The binder covers a largely hydrophobic sheet surface on bacterial chorismate mutase, along with an exposed strand edge, the adjoining loops and several arginines around the rim.

Target sequence: MVRGIRGAIDTPENTEKAILDSSEKLLRKMLELNQIETEAIAAIFFSLTPDLNATFPAKAARRMGLINVPLLHMQEIAVPEMMQRVIRILILANLNSDQRDIRHVYLENARQLRPDIAWEEEK

Starting minibinder, 67 residues: SEDERARARLERRFNAIVQAMEANGYKVYVEPDFFDHFKNAQALRDFLEAWRRALVEAGYIDESAAQ

A model of the two together, with the target as the first chain:
């Protein structure tokens, strides 16, 4: 069955390097914590807050070697008090069992978005 | 074929979901070969069901969109 894994991270600046490094960090963590093999990925959906426009975060997935995975990306709308420089990822993956709880991943300052469900450990 | 007709209906549903997000102000970018990654209509249907649910949970579209 297809399940959604959510994650967010903020990035230090609006540059291609920062966007791609942050996107890869988040995506790698989401895949590792949920033990998702690349063949199980149905699609990956990225979004950026409007202040991030230096590149497409989907390029981070290609940089990681995810060349056969369908990718989508979206620009968030501007909201007056929204957190700045946020990258969000939604992974849709085929999981064969309900034995594992889905681990949503919120990193850096984005942990404030979902403190109730975020995994954040650097231990 | 039946698979082709089913896929065409599902691609229209995908586009309706994108349109619902765009109506809420989001700009959505879809790779040209996006649908080529799905083996058959059932795979695309399973993806769409999960995607729509996740988008509703995330607040990008409302519950009634693109059913």
């Amino acid at each position: 069955m297809v399940r959604g894994i959510r994650g967010a991270i903020d990035t230090p600046e609006n540059t291609e390097k920062a966007i791609l490094d942050s996107s890869e960090k988040l995506l790698r963590k989401m895949l590792e914590l949920n033990q998702i093999e690349t063949e199980a990925i149905a699609a990956i959906f990225f979004s950026l807050t409007p202040d991030l426009n230096a590149t497409f975060p989907a390029k981070a997935a290609r940089r990681m070697g995810l060349i056969n995975v369908p990718l989508l990306h979206m620009q968030e709308i501007a909201v007056p008090e929204m957190m700045q420089r946020v990258i969000r990822i939604l992974i849709l993956a085929n999981l064969n069992s309900d034995q594992r709880d889905i681990r949503h991943v919120y990193l850096e300052n984005a942990r404030q978005l979902r403190p109730d469900i975020a995994w954040e450990e650097e231990k | 074929s039946e698979d082709e007709r089913a896929r065409a209906r599902l691609e229209r549903r995908f586009n309706a979901i994108v349109q619902a997000m765009e109506a809420n102000g989001y700009k959505v970018y879809v790779e040209p070969d996006f649908f080529d990654h799905f083996k058959n209509a059932q795979a695309l249907r399973d993806f769409l069901e999960a995607w729509r649910r996740a988008l509703v949970e995330a607040g990008y579209i409302d519950e009634s969109a693109a059913q």

The binder's strand pairs with the backbone of target His73 and Gln75, while its two helices and its loops lie over target Phe45, Pro70, Leu72, Met74, Leu90 and Leu92. All structures here are predicted, and every change in binding is computed from them, not measured. Each mutant is made from, and compared with, the best design so far, called the working design.

Problem: What is the predicted effect of K27Y on binding?

Solution: Negative. Lys27, in the binder's strand, makes a backbone hydrogen bond with target Gln75. With tyrosine there, the binder cannot be placed reliably. Tyrosine offers the same backbone groups, so that bond does not explain the loss.

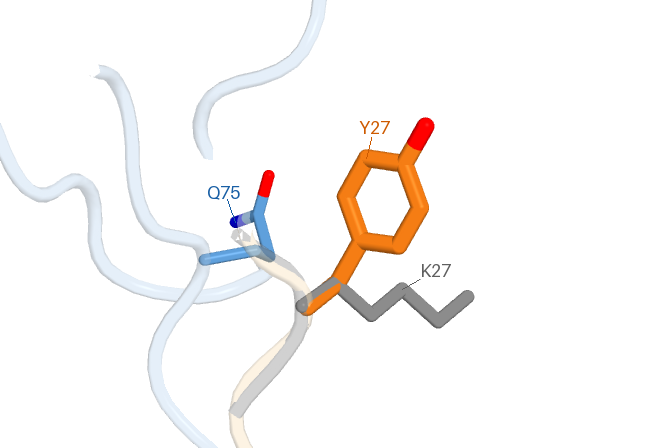
K27Y beside target Gln75, with the old side chain in gray, the new one in orange and the target in blue. Throughout, dashed lines are the polar contacts of just the one model drawn; only those that persist from model to model count as bonds in the text.

Problem: Is it true that N24F would leave binding unaffected?

Solution: No, predicted binding rises, and this mutant becomes the working design. Asparagine and phenylalanine alike only graze target Ile77 from the binder's first helix. Elsewhere, binder Phe34 gains contact with target Leu71 and binder Val30 loses target Leu72. These shifts give no clear reason for the gain.

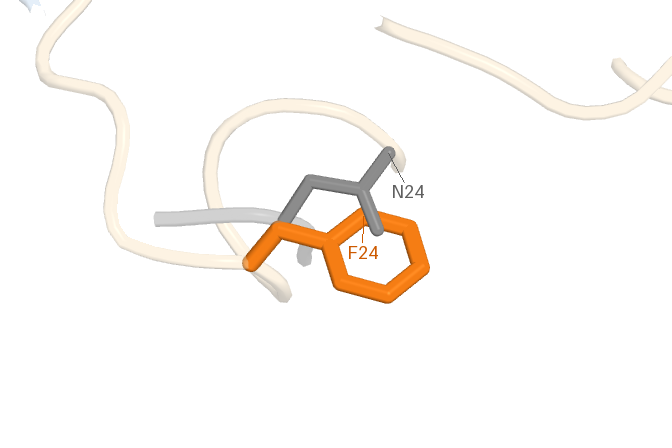
N24F, with no target residue near enough to be drawn.

Problem: Is the M21L mutant worse at binding than the working design?

Solution: Yes, it is predicted to be worse. In the first helix, leucine sits more firmly against target Met74 than methionine does, but binder Tyr60 stops resting on target Glu76. A closer local contact may come at a neighbour's expense.

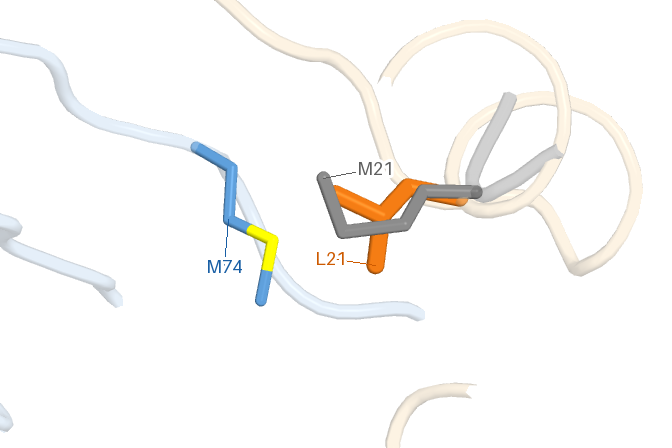
M21L beside target Met74.

Problem: How does A58E affect predicted binding?

Solution: Positively. Ala58, in the binder's second helix, has no steady partner. Glutamate lies against target Arg6 and forms salt bridges with both it and target Arg114, while binder Val30 regains target Leu72. Supplying negative charge to this basic patch probably explains the gain. The working design now carries N24F+A58E.

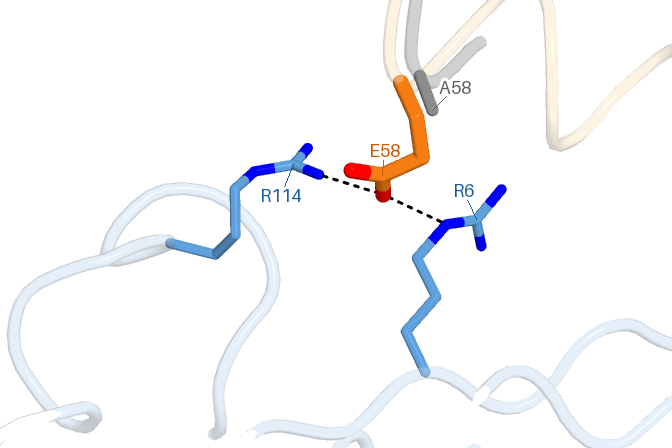
A58E with target Arg6 and Arg114.

Problem: Would G25S leave binding unchanged?

Solution: No, modelled binding drops sharply. Serine presses closer to target Ile77 than the loop glycine does, but binder Tyr26 loses its own contact with that residue, and more distant contacts shift too. Glycine may permit a loop conformation that is strained once a side chain is added.

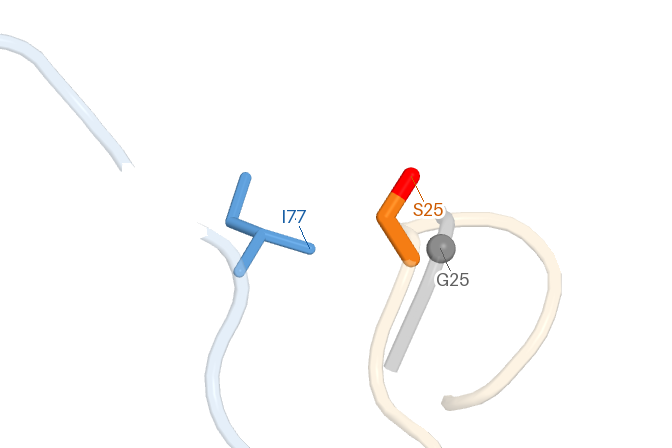
G25S next to target Ile77.

Problem: Does the W51L mutant bind less well than the working design?

Solution: Yes, far less well in the prediction. Trp51, in the binder's second helix, spans target Leu72 and Leu92. Leucine keeps Leu92 and meets target Phe45 but loses Leu72. The smaller side chain probably cannot cover this hydrophobic patch as the broad indole ring does.

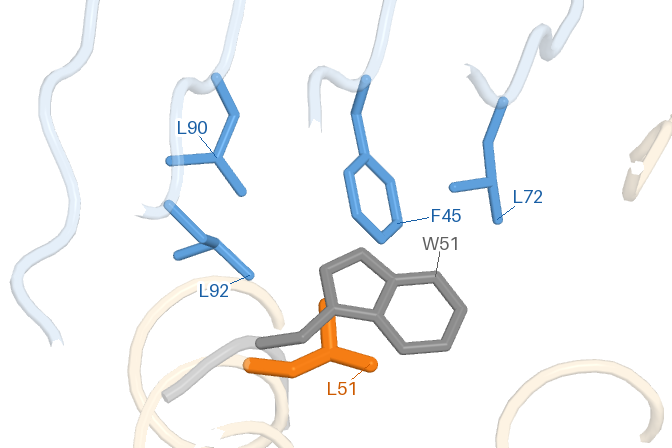
W51L among target Phe45, Leu72, Leu90 and Leu92.

Problem: What effect is E31R expected to have on binding?

Solution: A strongly negative one. Glu31, in a binder loop, forms a salt bridge with target Arg62 and leans on target Leu71. Arginine gives up both and puts a positive charge near Arg62, presumably turning attraction into repulsion.

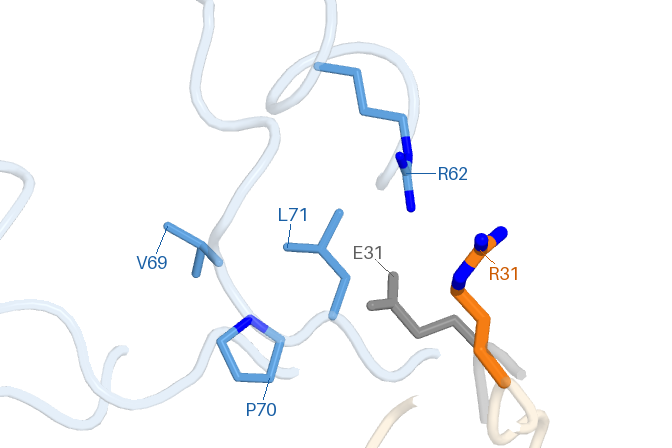
E31R with target Arg62, Val69, Pro70 and Leu71.

Problem: Is it true that F38Y would make no difference to binding?

Solution: Yes, predicted binding is essentially unaffected. Either ring rests on target Pro70 from the binder's loop. Tyrosine adds a hydrogen bond to the backbone of target Ala42, perhaps offset by binder Val30 and His37 losing target Leu72 and Val69, respectively. The working design keeps phenylalanine.

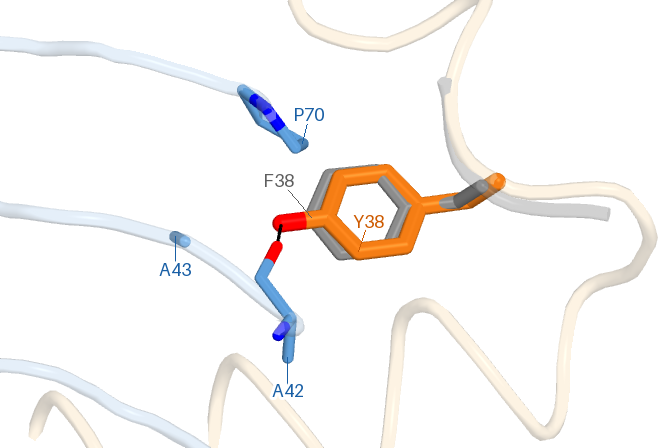
F38Y near target Ala42, Ala43 and Pro70.

Problem: Is the F34V mutant a weaker binder than the working design?

Solution: Yes, it is computed to be much weaker. Binder Phe34 reaches from its loop to target Ala43, Pro70, Leu71 and Leu72, whereas valine only brushes Leu72. Valine is hydrophobic too, but seems too short to fill the space.

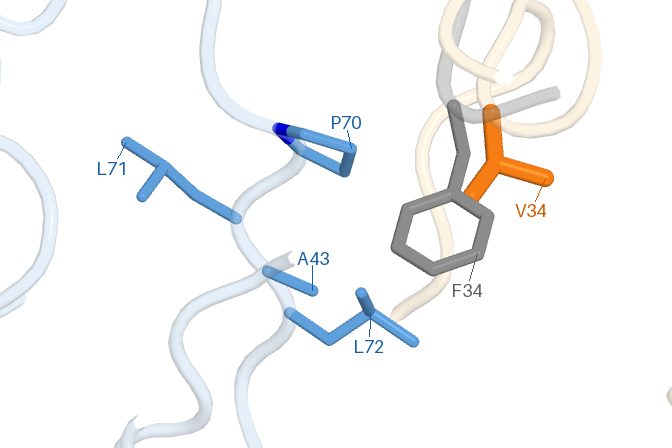
F34V among target Ala43, Pro70, Leu71 and Leu72.

Problem: What is the modelled effect of E57L on binding?

Solution: Negative. Glu57, in the binder's second helix, forms a salt bridge with target Arg6, which leucine hardly reaches. Binder Phe14 also loses target Leu72. Removing the charge pair is the likeliest cause.

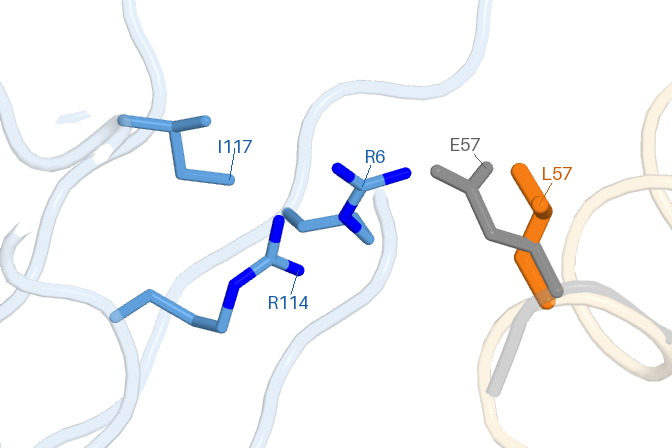
E57L with target Arg6, Arg114 and Ile117.

Problem: Would binding stay the same after M21V?

Solution: No, it is predicted to fall steeply. Both side chains only skim target Met74, but with valine, binder Tyr60 loses its hydrogen bond and packing with target Glu76. Leucine also disturbs that pair, suggesting that flexible, unbranched methionine helps seat nearby residues. Valine's poor fit to helices may add to the cost.

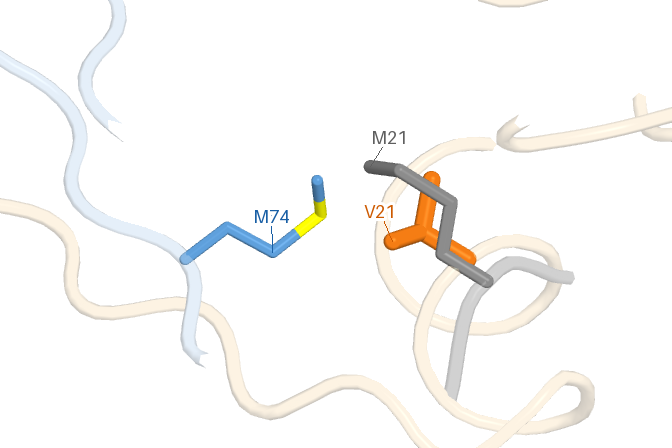
M21V beside target Met74.

Problem: Is the L55I mutant worse at binding than the working design?

Solution: Yes, far worse, as modelled. Leu55, in the binder's second helix, lies against target Phe45, which isoleucine scarcely meets. Binder Val30 loses target Leu72, and binder Tyr60 switches its hydrogen bond from target Glu76 to Ser47. The two side chains are isomers, so shape probably matters here more than volume.

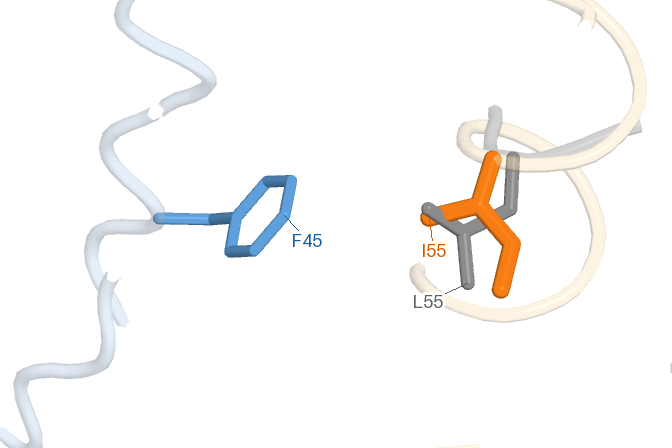
L55I next to target Phe45.

Problem: What is the computed effect of F38R on binding?

Solution: Strongly negative. Binder Phe38 covers target Pro70, and the arginine mutant yields no trustworthy arrangement from which to read new contacts. Since tyrosine is tolerated, this position appears to need an aromatic ring against the proline.

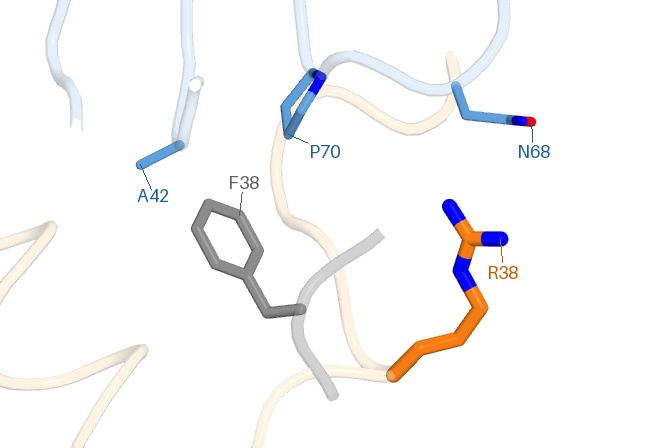
F38R laid onto the working design's pose, with target Ala42, Asn68 and Pro70.

Problem: Is it true that Y26W would leave binding unaffected?

Solution: No, predicted binding drops a long way. Tyr26, in the loop before the binder's strand, contacts target Met74, Glu76 and Ile77. Tryptophan keeps Glu76 and gains target Gln75 but leaves both hydrophobic partners, and binder Tyr60 parts from Glu76. The larger ring probably cannot settle in the same place.

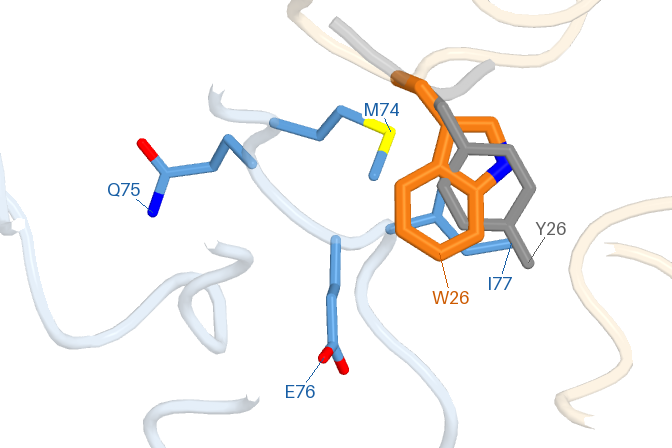
Y26W with target Met74, Gln75, Glu76 and Ile77.

Problem: Does the A54P mutant bind more weakly than the working design?

Solution: Yes, it is expected to bind far more weakly. Proline keeps alanine's contact with target Leu90, but binder Phe34 and Trp51 lose target Leu72, and binder Tyr26 loses target Met74. Lacking a backbone amide hydrogen, proline probably distorts the second helix, and the new contacts that form elsewhere do not appear to compensate.

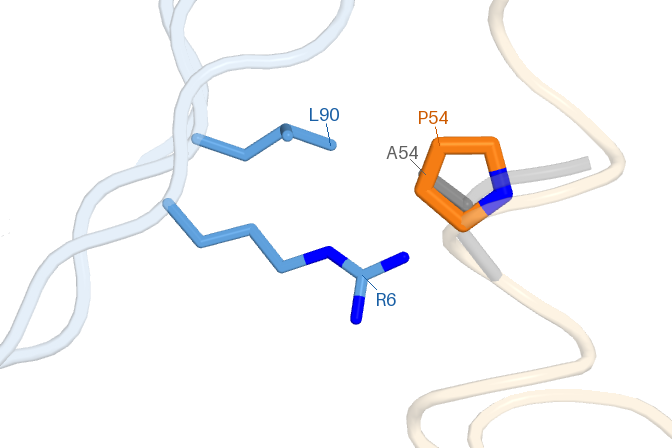
A54P near target Arg6 and Leu90.

Problem: What effect does Y26M have on predicted binding?

Solution: A strongly negative one. Methionine retains target Met74 but gives up tyrosine's contacts with target Glu76 and Ile77. Together with the tryptophan result, this suggests that a ring of tyrosine's size is suited to spanning this stretch of the target.

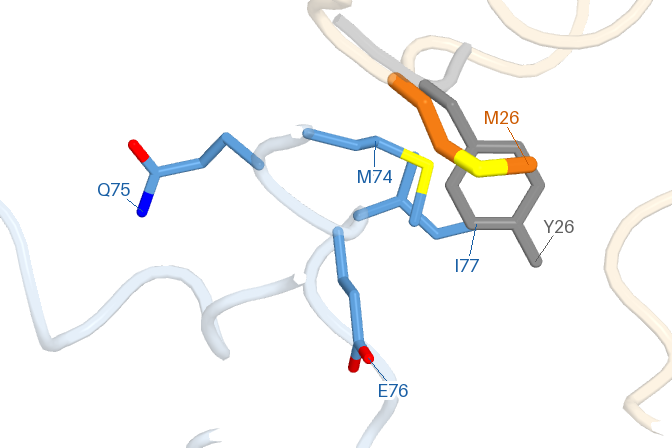
Y26M with target Met74, Gln75, Glu76 and Ile77.

Problem: Would A54E leave binding unchanged?

Solution: No, modelled binding rises, and the replacement joins the working design. Glutamate preserves alanine's contact with target Leu90 and adds a salt bridge to target Arg6. Binder Glu31 also gains a backbone hydrogen bond with target Leu71. Unlike proline, glutamate suits a helix, so it probably adds a charge pair without upsetting the fold.

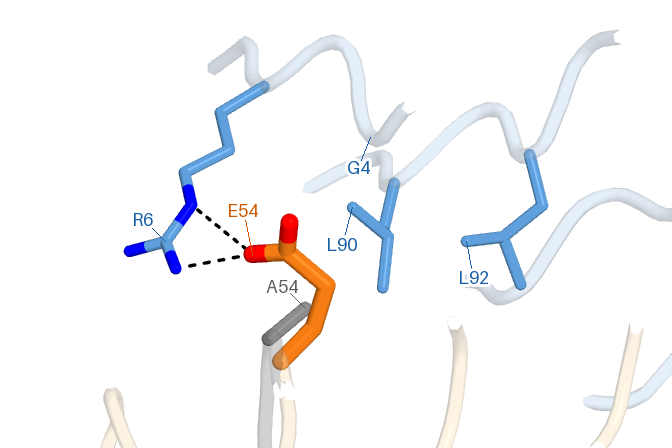
A54E among target Gly4, Arg6, Leu90 and Leu92.

The best design overall is N24F+A54E+A58E, which is predicted to bind far better than the starting minibinder.

Final sequence: SEDERARARLERRFNAIVQAMEAFGYKVYVEPDFFDHFKNAQALRDFLEAWRRELVEEGYIDESAAQ

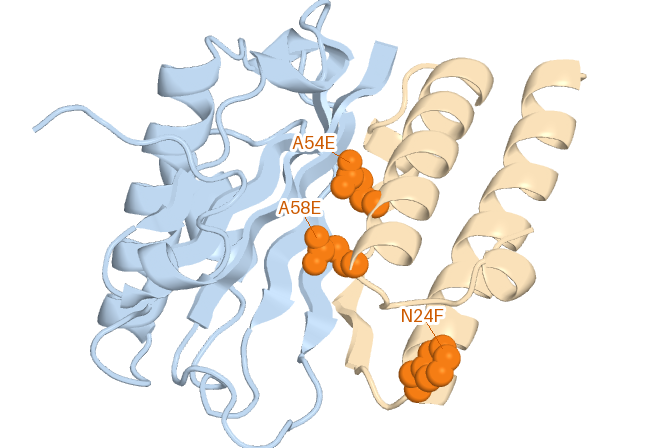
The whole final complex, with the target in pale blue, the binder in pale orange and the side chains of N24F+A54E+A58E as orange spheres.

The predictions favor a binder that covers the target's hydrophobic surface with closely fitted side chains. That means the broad ring of binder Trp51 over target Phe45, Leu72 and Leu92, and binder Leu55 against target Phe45. In the loops, it means binder Phe34 across target Pro70 to Leu72, phenylalanine or tyrosine at binder position 38 on target Pro70, and binder Tyr26 along target Met74, Glu76 and Ile77. Backbone pairing joins binder Lys27, Tyr29 and Glu31 to the target's strand edge.

Around the rim, the predictions favor acidic side chains: glutamate at binder position 31 for target Arg62, and at 54, 57 and 58 for target Arg6, with the last also reaching target Arg114. They also prefer binder Met21, Phe24 and Gly25, although these make little direct contact. They disfavor positive charge at binder positions 31 and 38, smaller side chains at 34 and 51, tryptophan or methionine at 26, tyrosine at 27, branching close to the backbone at 21 and 55, and proline at 54 in the second helix.